The target was an isocitrate lyase/phosphoenolpyruvate mutase family protein from Sphingomonadaceae.

Target sequence: MTDKIAQFVKLHQPGKPLILYNIWDAGSAQVAVRAGAKAVATGSLSVAGAQGFEDGEKLPFDFALTNAKHIVSAVDVPISIDLETGYGDDAGAVGANAQLMKEAGVAGLNLEDQDLSAGGLRDVSAQAGRIKAAADTGLFINARTDLFIQTPLADHDDALAQKALERCQAYADAGAGSFFIPFAADEKSIGDICEKAVLPVNVMMMPDGLSISRLAELGVSRISYGPGPWMAAMTAFEAEALKIFGNQA

Starting minibinder sequence: MNVFEKLLEYFKNDKFDEVREILDFYLNSDDRDISSEDFIELYLILYLFKYFGKDAAIKYLEMR

The two are predicted to dock like this:
């Protein structure tokens, strides 16, 4: 377990990004590893969708934990689990859930700062407390901020990037291993954040967005694909199923 | 009427089947007539709807 965590930490190198083509189960993890993945990571939308649940912690934690165990058993690379907001009402519950994931053999977690009950984002200090509880287990915590998701694209400006950097500092002080900025899509913001952030930066690959090579030039340490791989797989599955059913005449 | 105006109208009138048809068309089409910026924005609207519900998607569309 700690060997996999140390291995996972070393994969986060600014300008030489770790590529995480997100998976949702043991089978997709095996395919990703067969294709060359050095680590695998889930996305919560994809895991929930594969199990017939809506996203937003509608999938019971016990199913997420069982799925994590299946993935750990199926591949030898480090595994990161998208734990959404942490499945807990307070930092203690988040820490307990993180501990169960560590005992399952997981190397890292995504932990995001949206507030599912109140809406918007949790206060910085409240989220830092939750990150600290998860990080105290020894797991690698990819601290996700939803600042960019919750802001119209036209308003993604230098002030928003500065707010992201303030969260990055607080989450680093709490023990996060990396900082995740999904829907930050503009070159200037990504470059400025990578230059100034105290943590390795994870960006989500956007459809028609910046290339892997351009993101590497900007200093990105980790590129993930969010729900994209799941959506692509389901689109391909549907296209073939439609052909089959259309040939029944 | 542009795609964002159609989405706002459909969301406000709870026409979610029509919303899904529009989003599926643009997000799954190889031959689409919108800019890359608009495509990224449609992807964000889908994400807001799925994670935060219709009110978040409406607020975003009204602020464009």
């Amino acid at each position: 377990m700690t060997d996999k965590i140390a291995q996972f930490v070393k994969l986060h190198q600014p300008g030489k990004p770790l590529i995480l083509y997100n998976i949702w189960d043991a089978g997709s993890a095996q395919v990703a590893v067969r294709a060359g993945a050095k680590a695998v990571a889930t996305g919560s939308l994809s895991v929930a969708g594969a199990q017939g649940f809506e996203d937003g912690e509608k999938l019971p934690f016990d199913f997420a934990l069982t799925n994590a165990k299946h993935i750990v058993s199926a591949v030898d690379v480090p595994i990161s689990i998208d734990l959404e907001t942490g499945y807990g009402d307070d930092a203690g519950a988040v820490g307990a859930n993180a501990q169960l994931m560590k005992e399952a053999g997981v190397a890292g977690l995504n932990l995001e700062d949206q507030d599912l009950s109140a809406g918007g984002l949790r206060d910085v200090s409240a989220q830092a407390g939750r990150i600290k509880a998860a990080a105290d287990t020894g797991l690698f915590i990819n601290a996700r901020t939803d600042l960019f998701i919750q802001t119209p694209l036209a308003d993604h400006d230098d002030a928003l990037a500065q707010k992201a950097l303030e969260r990055c500092q607080a989450y680093a002080d709490a023990g996060a291993g990396s900082f995740f900025i999904p829907f930050a899509a503009d070159e200037k913001s990504i470059g400025d954040i990578c230059e100034k952030a105290v943590l390795p930066v994870n960006v989500m690959m956007m459809p028609d967005g910046l290339s892997i090579s351009r993101l590497a030039e900007l200093g990105v340490s980790r590129i993930s694909y969010g729900p994209g791989p799941w959506m692509a797989a389901m689109t391909a599955f549907e296209a073939e199923a439609l052909k089959i059913f259309g040939n029944q005449a | 009427m542009n795609v964002f105006e159609k989405l706002l109208e459909y969301f406000k009138n709870d026409k979610f089947d029509e919303v899904r048809e529009i989003l599926d068309f643009y997000l799954n089409s190889d031959d689409r007539d919108i800019s890359s910026e608009d495509f990224i924005e449609l992807y964000l609207i889908l994400y807001l709807f799925k994670y935060f519900g219709k009110d978040a998607a409406i607020k975003y569309l009204e602020m464009r």

All structures and changes in binding described here were predicted by computation, and none was observed experimentally.

In round 1, p.Tyr47Asn in helix 3 of the binder was predicted to be damaging. Tyr47 had donated or accepted a hydrogen bond with target Arg144 while its ring lay against target Ile149 and Phe183. The variant could not be placed reliably on the target. Asparagine can form hydrogen bonds, but it was probably too short and polar to cover this hydrophobic patch. The starting sequence remained the working design.

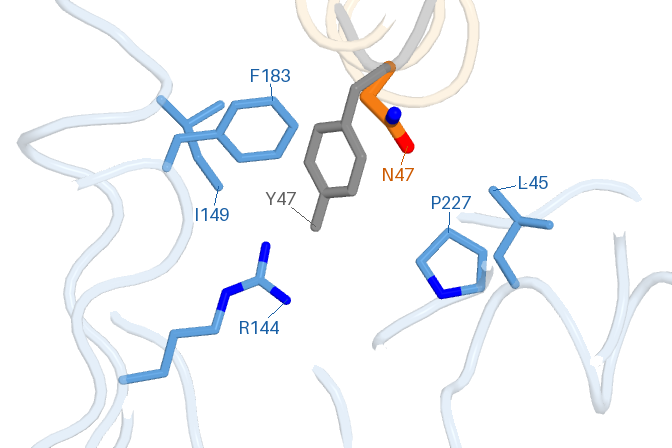
The p.Tyr47Asn variant is overlaid on the earlier pose, with the old side chain in gray, the new one in orange, and target residues including Arg144, Ile149 and Phe183 in blue. Here and below, any dashes link polar atoms that lie close in one sampled model; the text follows the consensus of the predictions, so the two can differ.

The round 2 variant, p.Ser36Trp, was predicted to bind worse than the working design. Ser36, near the start of helix 3, had only grazed Asp208 in a target loop. With tryptophan there was no dependable model of the complex, so the cause was uncertain, although the large ring may have been hard to accommodate beside that loop.

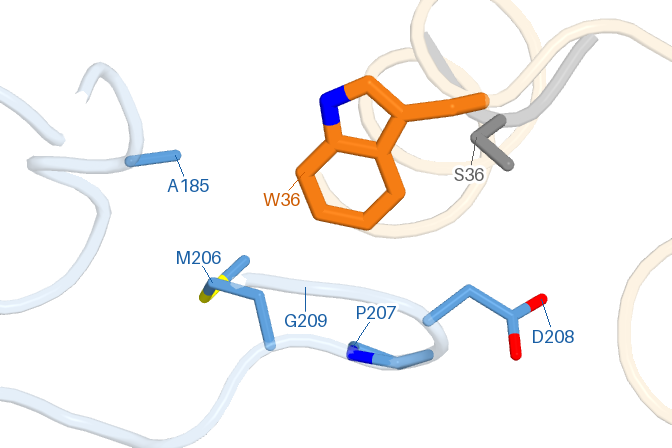
The site of p.Ser36Trp is shown with target Ala185, Met206, Pro207 and Asp208.

Round 3 introduced p.Tyr60Ala in helix 4, a mutation predicted to be damaging. The tyrosine had rested on target Pro152 and formed a hydrogen bond to the backbone of target Leu153. Alanine offers neither a ring to lay on proline nor a hydroxyl, which plausibly explained why the variant had no well-defined binding mode.

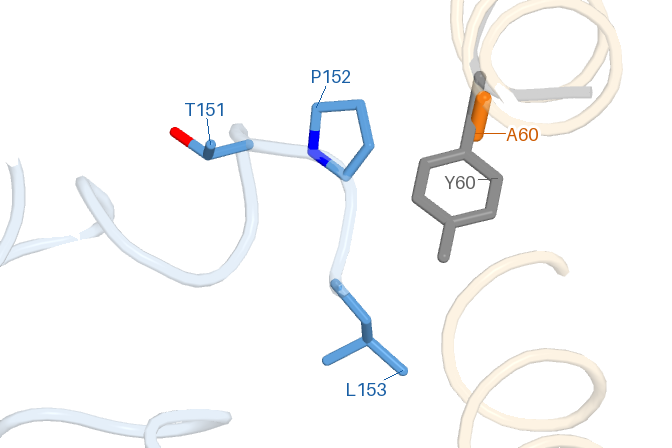
The p.Tyr60Ala variant is superimposed on the earlier pose beside target Thr151, Pro152 and Leu153.

With p.Ser36Tyr, in round 4, the design was predicted to bind worse. The faint contact between serine and target Asp208 gave way to a complex too uncertain to interpret. Taken with the tryptophan result, this suggested that position 36 was unsuited to large aromatic side chains, even one that retained a hydroxyl.

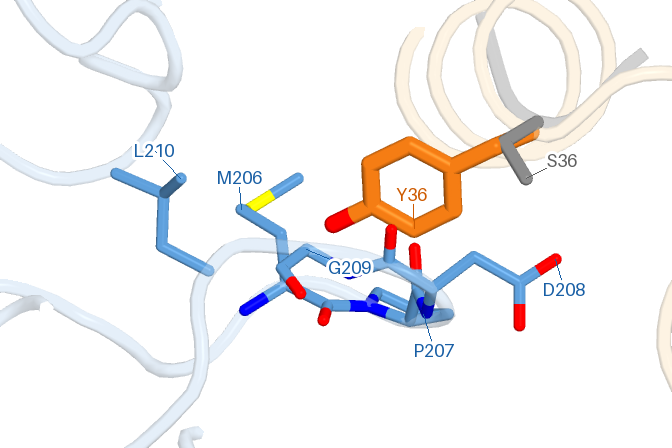
An overlay on the earlier pose shows p.Ser36Tyr near target Met206, Pro207, Asp208 and Gly209.

Round 5 tested p.Leu44Phe in helix 3, which was predicted to be damaging. Leu44 had been seated against target Ile149 and Phe183, whereas the phenylalanine variant had no trustworthy placement. Both side chains are hydrophobic, so shape was the likelier problem: a larger, flat ring may not have fitted where the branched leucine did.

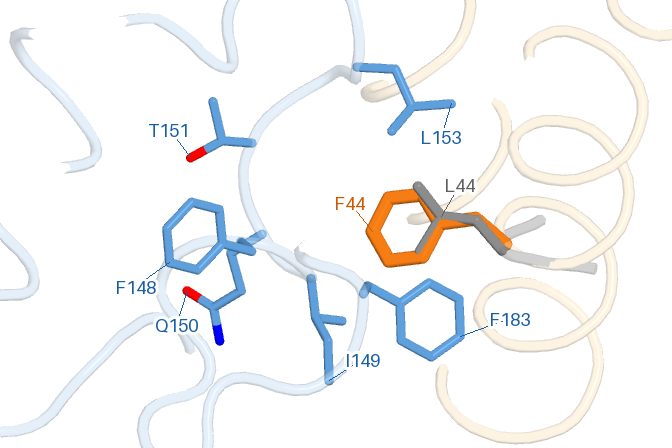
The p.Leu44Phe mutation is shown among target Phe148, Ile149, Leu153 and Phe183.

The variant carrying p.Glu41Thr, in round 6, was predicted to bind worse. Glu41 in helix 3 had leaned on target Leu153, presumably through the nonpolar stem of its side chain. No contacts could be assigned with confidence after the mutation. Threonine is shorter and β-branched, so it may have fallen short of the leucine or suited the helix less well.

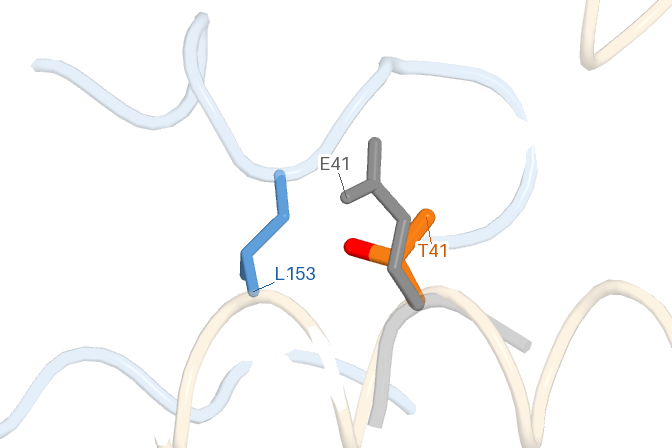
A close-up shows p.Glu41Thr next to target Leu153.

In round 7, the helix 3 mutation p.Ile40Phe was predicted to be damaging, and the starting sequence was still the working design. Ile40 had made only glancing contact with target Leu153, Met206, Pro207 and Asp208. Enlarging it left the binder's position unresolved. Loose contact did not seem to mean that there was room for a rigid aromatic ring.

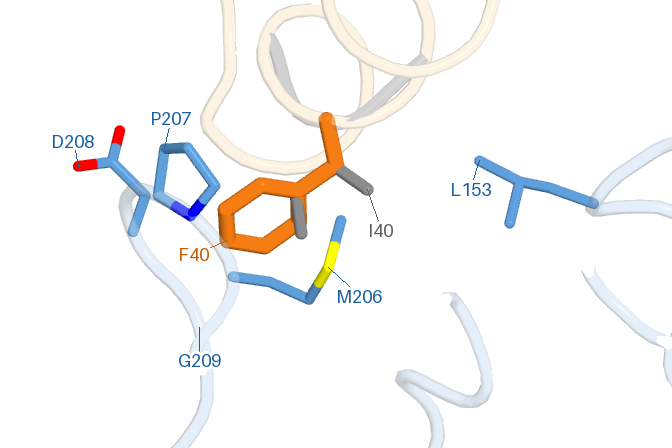
The p.Ile40Phe variant is laid over the earlier pose with target Leu153, Met206, Pro207 and Asp208.

Round 8 introduced p.Phe39Leu in helix 3; this variant was predicted to bind far better and became the working design. Phe39 had lain against target Pro207 and Asp208, while leucine retained only the proline contact. Elsewhere, binder Arg20 gained a salt bridge to target Glu238, binder Tyr47 and Lys50 met target Leu45, and binder Arg32 lost its salt bridge to target Asp208. These scattered changes suggested that the smaller side chain let the whole binder settle more favorably.

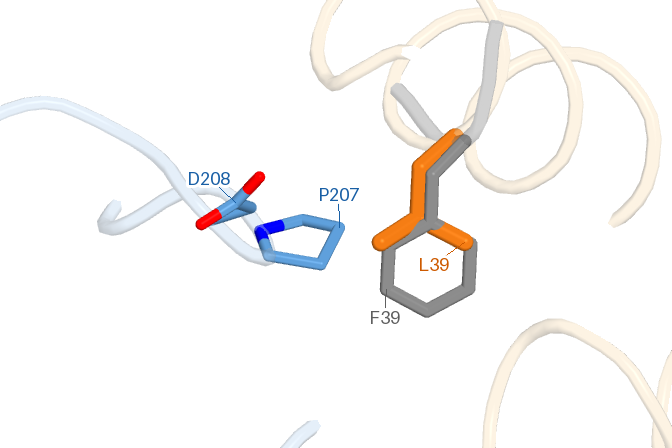
The site of p.Phe39Leu is shown with target Pro207 and Asp208.

In round 9, p.Tyr51Ser, toward the end of helix 3, was predicted to be advantageous and was carried forward. In the preceding working design, Tyr51 had contacted target Asp55, Gly56 and Glu112, with hydrogen bonds to target Glu84 and Glu112. Serine instead touched Asp55 and formed a hydrogen bond with it. Binder Leu39 also reached target Asp208, and binder Asp24 no longer lay near the similarly charged target Glu238. A compact hydrogen-bond donor may have suited this acidic region better than a bulky one, and reduced repulsion may have helped.

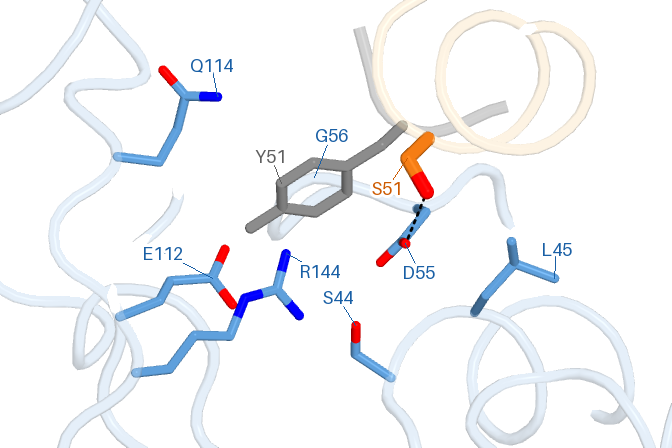
The p.Tyr51Ser mutation is shown near target Leu45, Asp55, Gly56 and Glu112.

Adding p.Phe52Arg in round 10 gave a variant that was predicted to bind better, and it became the working design. Phe52 in helix 3 had rested on target Gln114 and Leu116. Arginine stayed against Gln114, added a hydrogen bond to it, and formed a salt bridge with target Asp146. These polar interactions apparently outweighed the nearby positive charge of target Arg144, as well as the contacts lost between binder Leu39 and target Asp208 and between binder Leu44 and target Leu153.

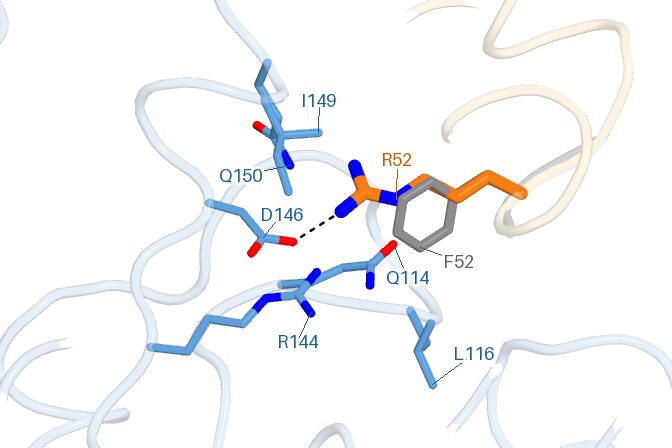
A close-up shows p.Phe52Arg with target Gln114, Leu116, Arg144 and Asp146.

The round 11 mutation, p.Leu48Phe in helix 3, was predicted to be severely damaging and was not retained. Leu48 had only brushed target Ile149. Phenylalanine pressed against that residue, while binder Leu44 lost its own contact with it and binder Ser51 sat more closely on target Asp55. The ring may have displaced Leu44 from a better-fitting arrangement, although this exchange alone did not clearly account for so large an effect.

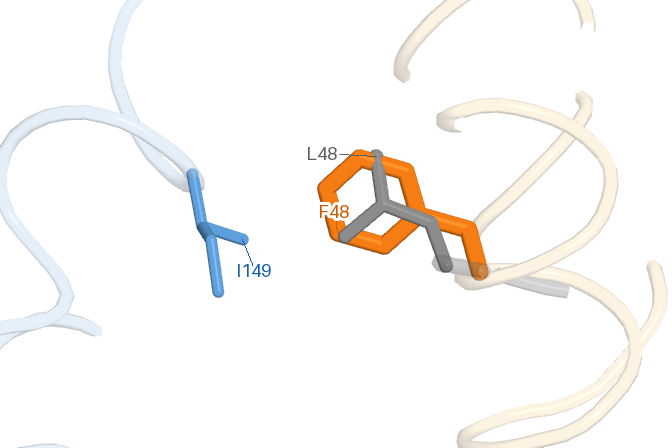
The site of p.Leu48Phe is shown beside target Ile149.

Round 12 examined p.Ile40Gln, which was predicted to be tolerated but brought no gain, so isoleucine was kept. In this working design, Ile40 nestled against target Leu153, Ala185 and Met206. Glutamine lay along target Met206 and Pro207 and formed hydrogen bonds to the backbone of Pro207 and Asp208. Binder Leu39, Leu44 and Ser51 also gained packing against target Asp208, Leu153 and Asp55, respectively. The new interactions perhaps only offset the hydrophobic contacts given up. Flexibility may have distinguished glutamine from phenylalanine here, although the two were tested in different backgrounds.

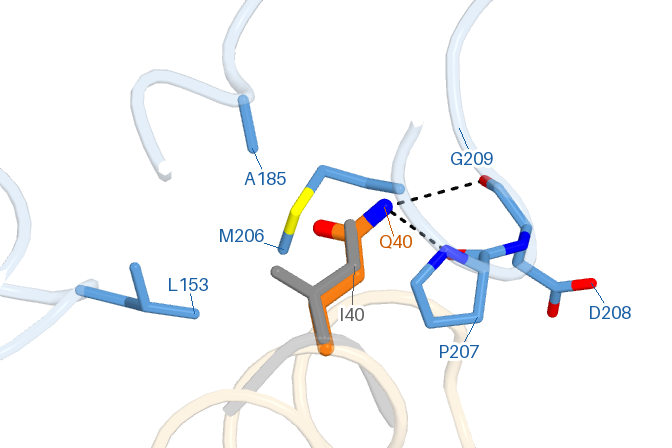
The p.Ile40Gln mutation is shown with target Leu153, Ala185, Met206, Pro207 and Asp208.

In round 13, the p.Leu46Met variant was predicted to bind about as well as the working design, which was left unchanged. At this helix 3 position, both leucine and methionine lay against target Met231. One medium-sized hydrophobic side chain appeared to serve as well as the other on this target helix.

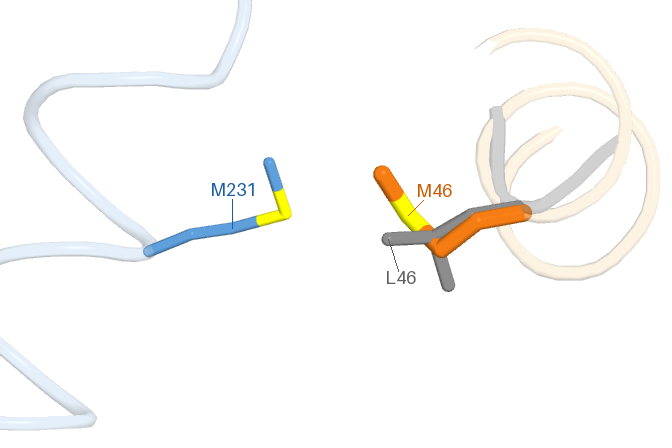
A close-up shows p.Leu46Met and target Met231.

Round 14 reversed a charge in helix 2 with p.Arg20Glu, which was predicted to be neutral and was not adopted. Arg20 had formed a salt bridge with target Glu238, whereas glutamate made no persistent contact with the target. Binder Ser51 gained packing against target Asp55. The salt bridge probably contributed little, as is common for ion pairs exposed to water.

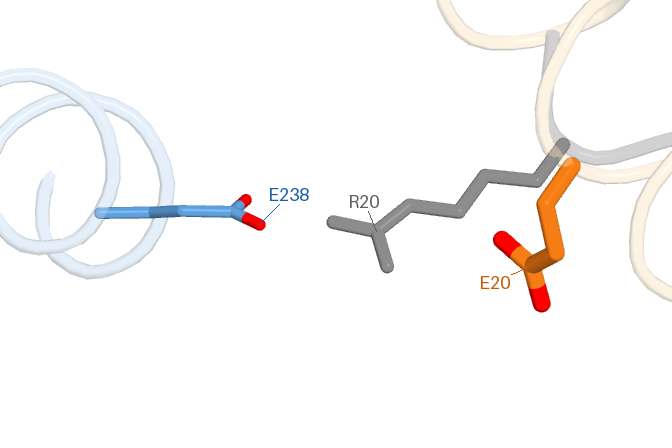
The site of p.Arg20Glu is shown with target Glu238.

In round 15, p.Arg20Asn was predicted to be tolerated, with essentially no change, and the working design kept arginine. Asparagine found no lasting partner to replace the salt bridge with target Glu238, and binder Tyr43 lost its contact with target Met231. That both an acidic and an uncharged replacement were accepted supported the inference that the bridge was dispensable.

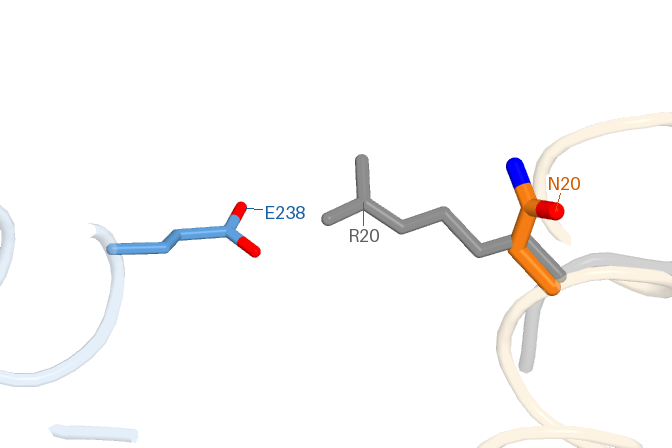
The p.Arg20Asn mutation is shown alongside target Glu238.

With p.Leu46Glu, in round 16, the design was predicted to bind much as before, and the mutation was not carried forward. Glutamate only skimmed target Met231, against which leucine had packed, while binder Ser51 fitted more closely against target Asp55. Together with the methionine result, this suggested that position 46 was peripheral and did not need to be hydrophobic.

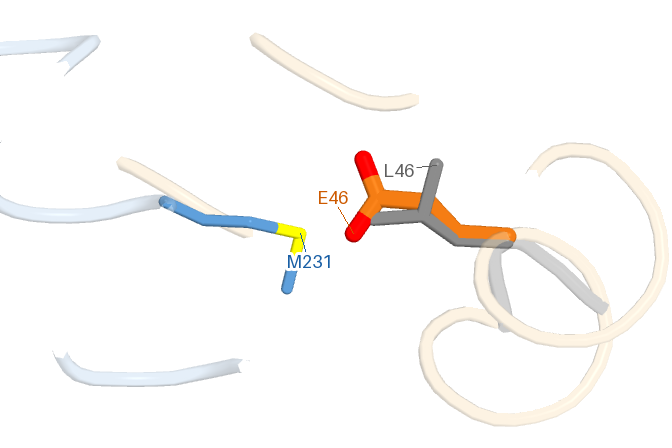
A close-up shows p.Leu46Glu next to target Met231.

The best design overall was p.Phe39Leu + p.Tyr51Ser + p.Phe52Arg. It was predicted to bind far better than the starting sequence, and its interface was modelled with confidence.

Final minibinder sequence: MNVFEKLLEYFKNDKFDEVREILDFYLNSDDRDISSEDLIELYLILYLFKSRGKDAAIKYLEMR

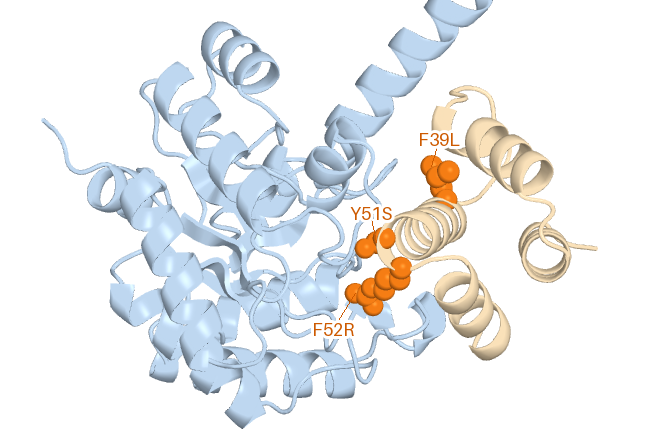
The whole final complex is shown with the target in pale blue, the binder in pale orange, and the side chains of p.Phe39Leu + p.Tyr51Ser + p.Phe52Arg as orange spheres.

Overall, the predictions favored a binder whose helix 3 presented a well-fitted hydrophobic middle and a polar far end. In the middle, the preferred residues were leucine at position 44, against target Ile149 and Phe183, and tyrosine at 47, which covered the same patch and reached target Arg144. Binder Tyr43 contacted target Phe183, Met206, Pro207 and Met231, but was never varied. Leucine was strongly favored over phenylalanine at 39, beside target Pro207. Binder Glu41 and Tyr60 engaged the target's Pro152–Leu153 segment, and each was preferred to the shorter residue tried. At the polar end, the predictions favored a small hydrogen-bond donor at 51 for target Asp55 and a long, positively charged side chain at 52 for target Gln114 and Asp146.

Binder positions 20 and 46 were permissive, and position 40 accepted isoleucine or glutamine. Position 36 did best as serine, which formed a hydrogen bond with target Asp208 in the final model. The changes the predictions most consistently disfavored were removing the tyrosine ring at 47 or 60 and placing aromatic bulk at 36, 39, 40, 44 or 48.